Scientist: The target is a DNA-binding protein from an unclassified Candidatus Bathyarchaeota archaeon, and the starting design is a 66-residue minibinder. How does it sit?

Target: MVPIANLCRRYLMEKSGRVREEVKWWVEVARKNLERAEASVERGDFEAAVFWSQQTVEFMLKALVLFKGMLPPKTHNLVELYGLVRDLVGDVAEELLSELTPYYSISRYPDIFPGVPVVHRNTALRFLKFSRELFRKACEVMGVEV

Starting design: SEELVAEFLRLAERLIPRAKREGNEELVDRVVAMAVRLWYMEDGPEDEFRAGLRASRRKLRRELAR

Structure prediction before any mutation:
């Protein structure tokens, strides 16, 4: 019996640069995440802003992995995902990827932890700008409308 | 059980080569996209995964019958 992953790997490699339907889905979800990050900053919800910024980057990096004809790892680790697509997007601030990675879970704890570190406006803006720039660059690489 | 997974794989492996011979690249892309989504669902809720497998089976059977 051939696992689903093996079928994916066989045919994704043949379709490098052509996995259009699934790539489009990941890009569209990332676009909505970016819109949510922007809206969160506007309303002063900086914890949500960094959460959605992380989700924007994660989905775009996974879209790029699919675009290369590879099956993206089931991970939230942005540095790991970037390593698979560095040849497409070039140098990015890897430190920001590392710093942004843990925010995939921040929304799960905002109400519960006494003394939870506050996400300041400047931190949220820095990650929003980074995520927007990476989103735009990835769209250009894949030939998808921004 | 893994019976639904095995059935999906058998149907996909029958359909993809036929679609390629017919030059139907869009159908190949749809089947591969279907597989990628099922692969992600495999580690999620079992009822959703099984529902996805059954829905995919219906679509593949329909295509194979044409």
């Amino acid at each position: 019996m051939v696992p689903i992953a093996n079928l994916c790997r066989r045919y994704l490699m043949e379709k490098s640069g052509r996995v259009r339907e699934e790539v489009k889905w990941w890009v569209e979800v990332a676009r909505k995440n970016l819109e949510r990050a922007e809206a969160s900053v506007e309303r002063g919800d900086f914890e949500a802003a960094v959460f959605w910024s992380q989700q924007t980057v994660e989905f775009m990096l996974k879209a790029l992995v699919l675009f290369k004809g590879m099956l993206p790892p089931k991970t939230h680790n942005l540095v790991e995902l970037y390593g698979l697509v560095r040849d497409l997007v070039g140098d990015v601030a890897e430190e920001l990827l590392s710093e942004l990675t843990p925010y995939y879970s921040i929304s799960r704890y905002p109400d519960i932890f006494p003394g939870v570190p506050v996400v300041h406006r400047n931190t949220a803006l820095r990650f929003l700008k980074f995520s927007r720039e990476l989103f735009r660059k990835a769209c250009e690489v894949m030939g998808v409308e921004v | 059980s893994e019976e639904l997974v095995a059935e999906f794989l058998r149907l996909a492996e029958r359909l993809i080569p036929r679609a390629k011979r017919e030059g139907n690249e869009e159908l190949v892309d749809r089947v591969v996209a279907m597989a990628v989504r099922l692969w992600y669902m495999e580690d999620g809720p079992e009822d959703e995964f099984r529902a996805g497998l059954r829905a995919s089976r219906r679509k593949l059977r329909r295509e194979l019958a044409r």

Colleague: The binder's first helix lies along the target's Ile4, Leu7 and Tyr11. Its second helix covers the target's Cys8, Leu12 and Leu66 and reaches Trp25, Trp26 and the loop carrying Lys74, while its third touches Ile4. These structures and all effects on binding are estimates from a prediction model, not measurements.

Scientist: What happens with Lys20 to Ile and Asp29 to Asn in the binder?

Colleague: The original residues form salt bridges to the target's Glu14 and Lys15, respectively. Replacing both is predicted to be neutral, so the starting design remains the current lead. Ile20 only grazes the target's Tyr11, and Asn29 rests against its Arg18. The two bridges seem dispensable, perhaps because water competes for such charges.

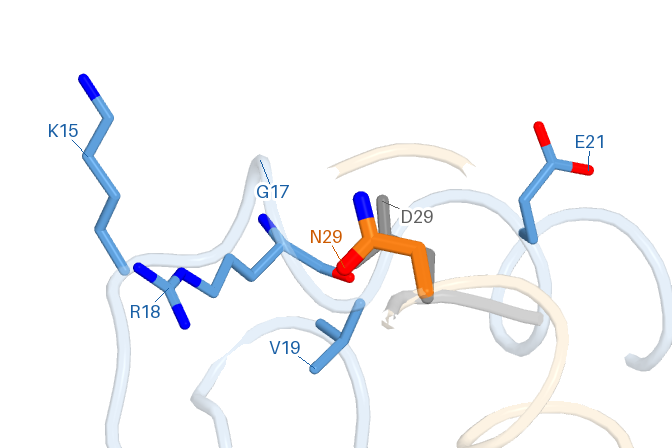
Asp29 to Asn near the target's Lys15, Arg18 and Glu21, with the old side chain gray, the new one orange and target residues blue. Dashes in these pictures mark polar contacts in a single prediction; the discussion ignores those that don't recur across predictions.

Scientist: And Ala33 to Lys with Leu38 to Phe?

Colleague: Ala33 sits against the target's Glu22, and Leu38 just brushes its Ile4. Predicted affinity decreases sharply, and the pair is dropped. The variant has no reliable placement on the target. Either larger side chain might crowd its surroundings, but their effects cannot be separated.

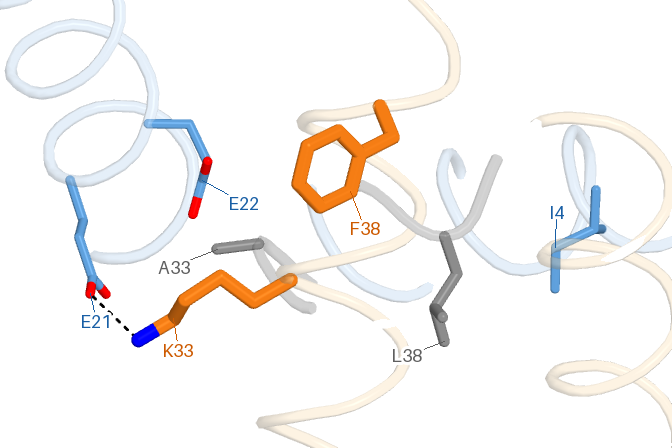
Ala33 to Lys and Leu38 to Phe, with the target's Ile4, Glu21 and Glu22.

Scientist: What about Ala35 to Leu?

Colleague: Ala35 makes only glancing contact with the target's Ile4, Leu7 and Cys8. The modelled interface is about as good as before, so alanine stays. Leu35 does pack against the target's Leu7, which suggests there is room here but little to gain from filling it.

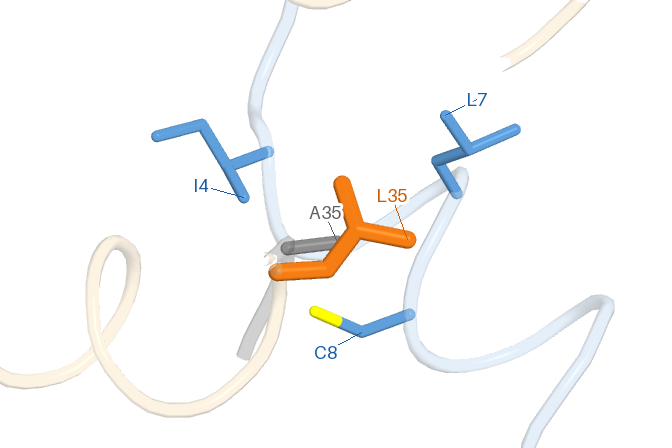
Ala35 to Leu beside the target's Ile4, Leu7 and Cys8.

Scientist: Suppose Glu13 to Ala comes with Ala33 to Met.

Colleague: Glu13 lies against the target's Leu7 and pairs with its Arg10, while Ala33 meets its Glu22. The combination is predicted to be deleterious and is not kept. No trustworthy binding arrangement emerges. The lost salt bridge, the added bulk at position 33, or both could be responsible.

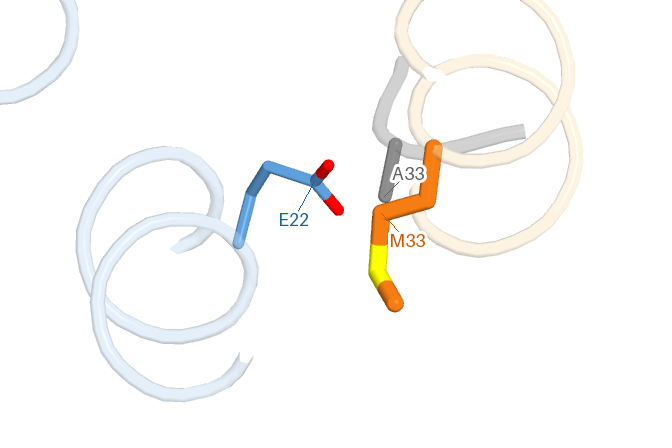
Ala33 to Met next to the target's Glu22.

Scientist: How does Ile16 to Thr fare?

Colleague: Ile16, in the first helix, leans on the target's Tyr11. The modelled interface deteriorates, so isoleucine is retained. The variant's position on the target becomes uncertain. Threonine is smaller and more polar, and probably covers the aromatic ring less well.

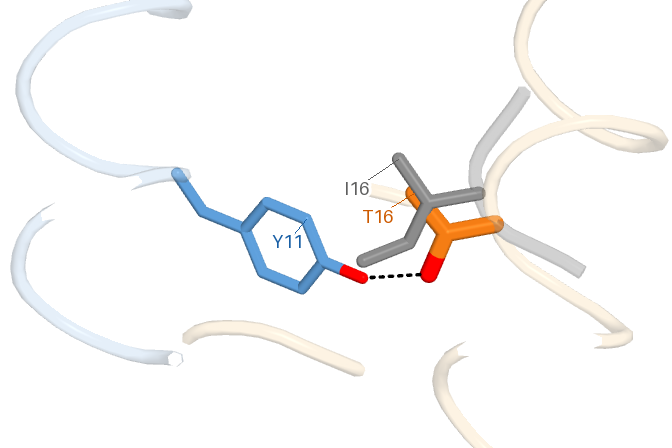
Ile16 to Thr against the target's Tyr11.

Scientist: What do Val32 to Leu and Val36 to Leu do together?

Colleague: Both lie in the second helix. Val32 touches the target's Tyr11 and Leu12, and Val36 its Cys8, Leu12, Glu22, Leu66 and Leu71. Predicted affinity increases, and this variant becomes the current lead. Leu32 keeps its partners and also reaches the target's Lys15 and Glu22, while Leu36 keeps all but Leu71. Leucine reaches farther than valine and favors helices more, so it may fit this largely nonpolar patch better. Neither mutation can be credited alone.

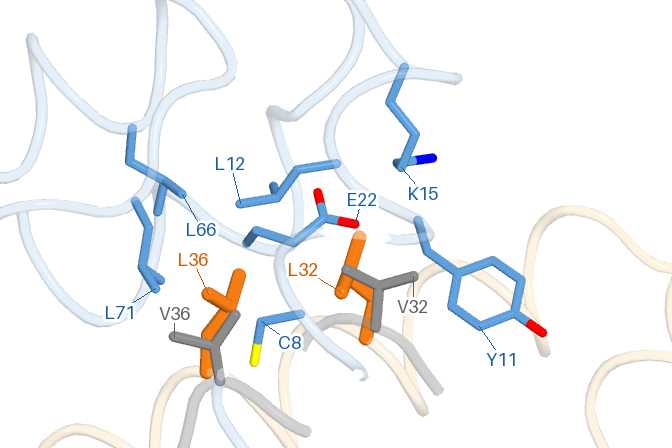
Val32 to Leu and Val36 to Leu among the target's Cys8, Tyr11, Leu12, Glu22 and Leu66.

Scientist: On that background, what about Glu42 to Arg?

Colleague: In the current lead, Glu42 forms a salt bridge with the target's Lys74. Reversing the charge is predicted to be deleterious, and glutamate stays. Arg42 finds no lasting partner on the target. A positive side chain near that lysine plausibly turns attraction into repulsion.

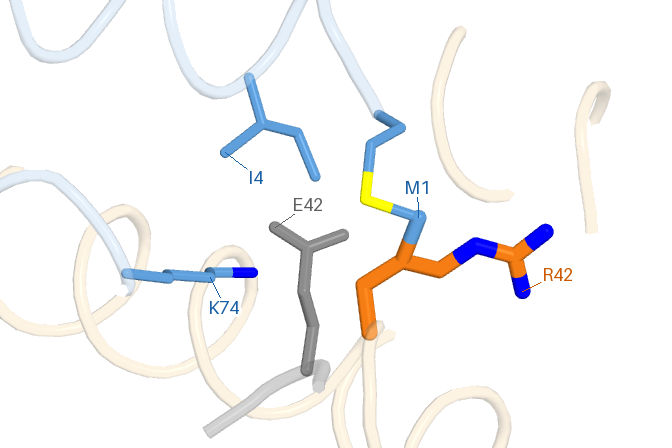
Glu42 to Arg with the target's Met1, Ile4 and Lys74.

Scientist: Does Tyr40 to Phe change anything?

Colleague: Tyr40 rests on the target's Trp26 and Phe59. Removing its hydroxyl is predicted to be neutral, so the current lead stands. The binder does shift, and Phe40 meets the target's Trp26, Lys62, Ala63, Leu66 and Pro72. The binder's Asp29 gains a salt bridge to the target's Arg18, but its Leu9 and Glu13 leave the target's Leu7. The target's Arg10 loses its bridge to Glu13 and has the binder's like-charged Lys20 nearby. The gains and losses may roughly cancel.

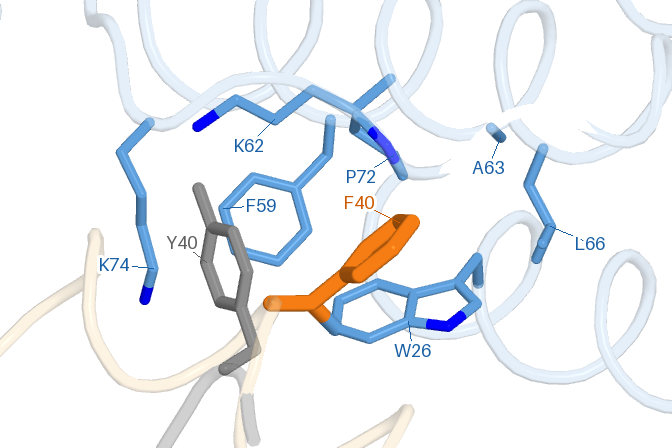
Tyr40 to Phe among the target's Trp26, Phe59, Lys62, Leu66 and Pro72.

Scientist: And Leu36 to Trp?

Colleague: Leu36 nestles among the target's Cys8, Leu12, Glu22 and Leu66. The modelled interface deteriorates severely, and leucine remains. The prediction cannot settle on how this variant docks. Tryptophan's rigid double ring is probably too large for the space.

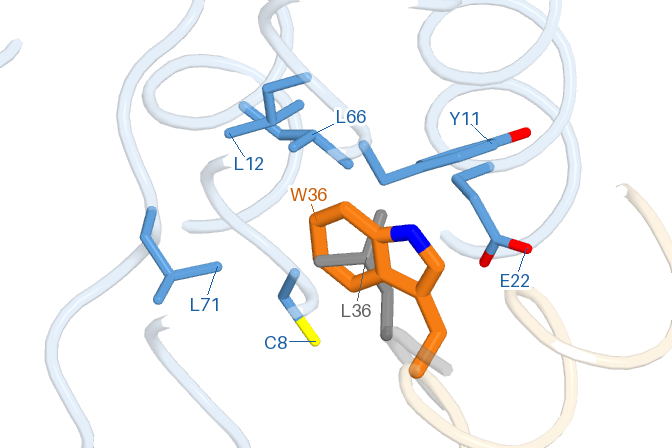
Leu36 to Trp amid the target's Cys8, Leu12, Glu22 and Leu66.

Scientist: What comes of Ala33 to Gly with Trp39 to Gln?

Colleague: Ala33 now touches the target's Glu21 and Glu22. Trp39 spreads across its Ile4, Ala5, Leu71, Pro72 and Lys74, with a backbone hydrogen bond to that lysine. Predicted affinity decreases steeply, and both mutations are discarded. There is no dependable complex to inspect. Glycine may loosen the helix, and glutamine may fail to make up for the ring's packing, but the blame cannot be apportioned.

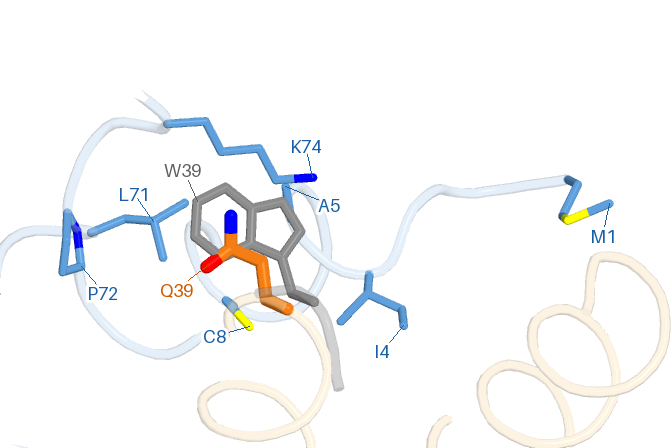
Trp39 to Gln near the target's Ile4, Ala5, Leu71, Pro72 and Lys74.

Scientist: How about Leu36 to Phe?

Colleague: This again replaces the leucine that contacts the target's Cys8, Leu12, Glu22 and Leu66. It is predicted to be deleterious and is set aside. Phe36 keeps those partners and adds the target's Leu71, but the binder's Glu13 no longer packs against the target's Leu7. The ring may wedge the surfaces apart a little, so touching more residues need not mean fitting better.

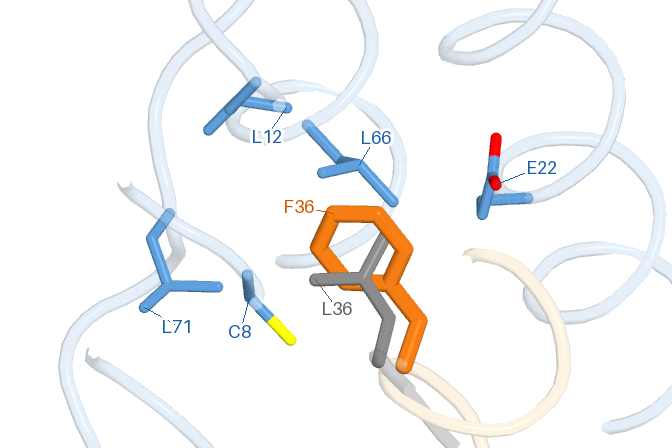
Leu36 to Phe with the target's Cys8, Leu12, Glu22, Leu66 and Leu71.

Scientist: What does Leu32 to Glu do?

Colleague: Leu32 lies against the target's Tyr11, Leu12, Lys15 and Glu22. The modelled interface deteriorates badly, so leucine is kept. No convincing docked structure results. Although the target's Lys15 could offer a partner, a carboxylate would probably be poorly solvated against its Tyr11 and Leu12 and repelled by its Glu22.

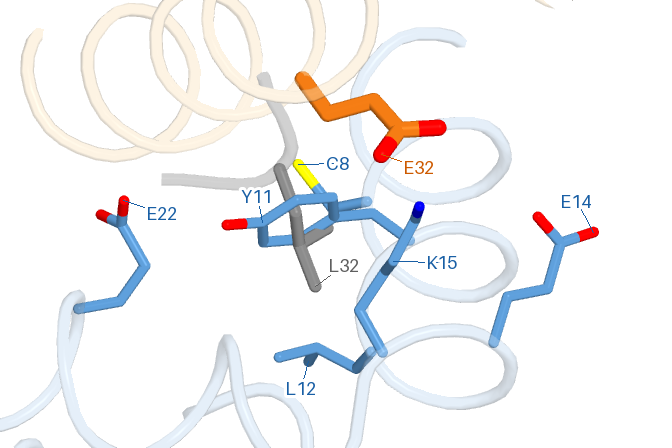
Leu32 to Glu beside the target's Tyr11, Leu12, Lys15 and Glu22.

Scientist: And Leu36 to Lys?

Colleague: Apart from Glu22, the target residues around Leu36 are the nonpolar Cys8, Leu12 and Leu66. The mutation is predicted to be strongly deleterious and is not adopted. Where the variant would sit is unclear. Burying a charge there likely costs more than pairing with the glutamate could repay.

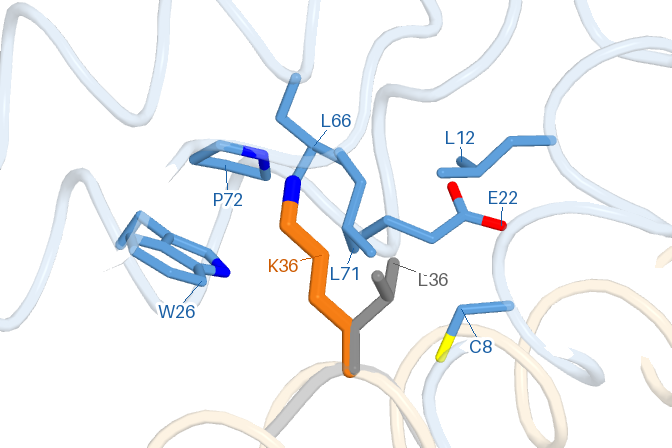
Leu36 to Lys, overlaid on the earlier design's pose, with the target's Cys8, Leu12, Glu22 and Leu66.

Scientist: What happens with Trp39 to Ser?

Colleague: This removes the ring that spans the target's Ile4, Ala5 and the loop from Leu71 to Lys74. There is a large decrease in predicted affinity, and the current lead is unchanged. The variant cannot be placed with confidence. Serine may be too short to offer anything in exchange for the lost packing.

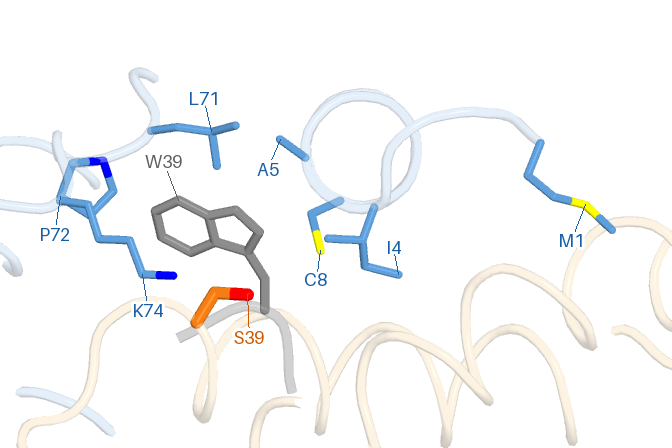
Trp39 to Ser with the target's Ile4, Ala5, Leu71, Pro72 and Lys74.

Scientist: What about Arg37 to Val?

Colleague: Arg37 lies on the target's Trp25. The modelled interface improves, making this variant the current lead. Val37 packs on the same tryptophan. Elsewhere, the binder's Asp29 gains contact with the target's Glu21, and its Glu42 loses the bridge to the target's Lys74. A compact nonpolar group may cover the ring without the cost of immobilizing a long arginine, though the contacts alone do not explain the gain.

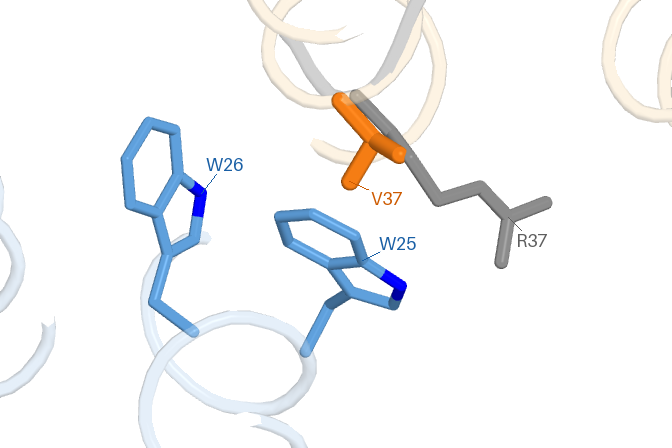
Arg37 to Val beside the target's Trp25 and Trp26.

Scientist: With Val37 in place, how does Trp39 to Asn fare?

Colleague: Trp39 still covers the target's Ile4, Ala5, Leu71, Pro72 and Lys74. The mutation is predicted to be beneficial and is carried forward. Asn39 gives up most of that packing, but keeps the backbone hydrogen bond to the target's Lys74, touches its Ala5 and forms a new hydrogen bond to the Ala5 backbone. Its amide may have just the reach for that bond, with serine too short and glutamine possibly too long. Those variants lack Val37, however, and the glutamine one also carries Gly33, so the comparison is imperfect.

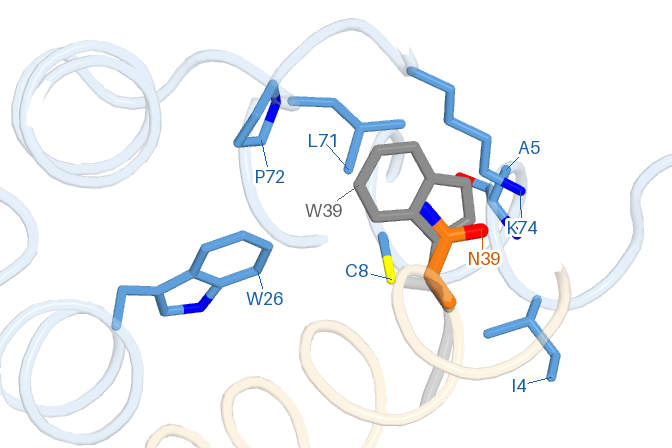
Trp39 to Asn among the target's Ile4, Ala5, Leu71, Pro72 and Lys74.

Scientist: Which design comes out best overall?

Colleague: It is the one combining Val32 to Leu, Val36 to Leu, Arg37 to Val and Trp39 to Asn. Its predicted affinity increases greatly over the start, and its interface is modelled with confidence.

Final design: SEELVAEFLRLAERLIPRAKREGNEELVDRVLAMALVLNYMEDGPEDEFRAGLRASRRKLRRELAR

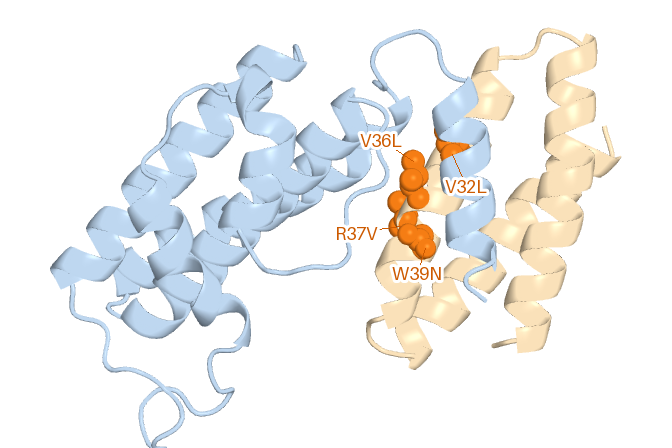
The whole final complex, with the target pale blue, the binder pale orange and side chains that differ from the start as orange spheres.

Scientist: So what does this target want from a binder?

Colleague: The predictions favor medium-sized aliphatic side chains at the center: Leu32 against the target's Tyr11 and Leu12, and Leu36 against its Cys8 and Leu66. Around them, they favor Ile16 on the target's Tyr11, Val37 on its Trp25, and Asn39 hydrogen-bonded to its Ala5 backbone. Either tyrosine or phenylalanine suits binder position 40, by the target's Trp26. The binder's Val5, Leu9 and Phe49 cover the target's Ile4, and its Glu13 and Asp43 pair with the target's Arg10 and Lys74, though none of these is varied alone.

The predictions disfavor glutamate at binder position 32, lysine or aromatic rings at 36, threonine at 16, serine at 39 and arginine at 42. Alanine is the cautious choice at 33, since every variant replacing it fares worse, although each also carries another mutation.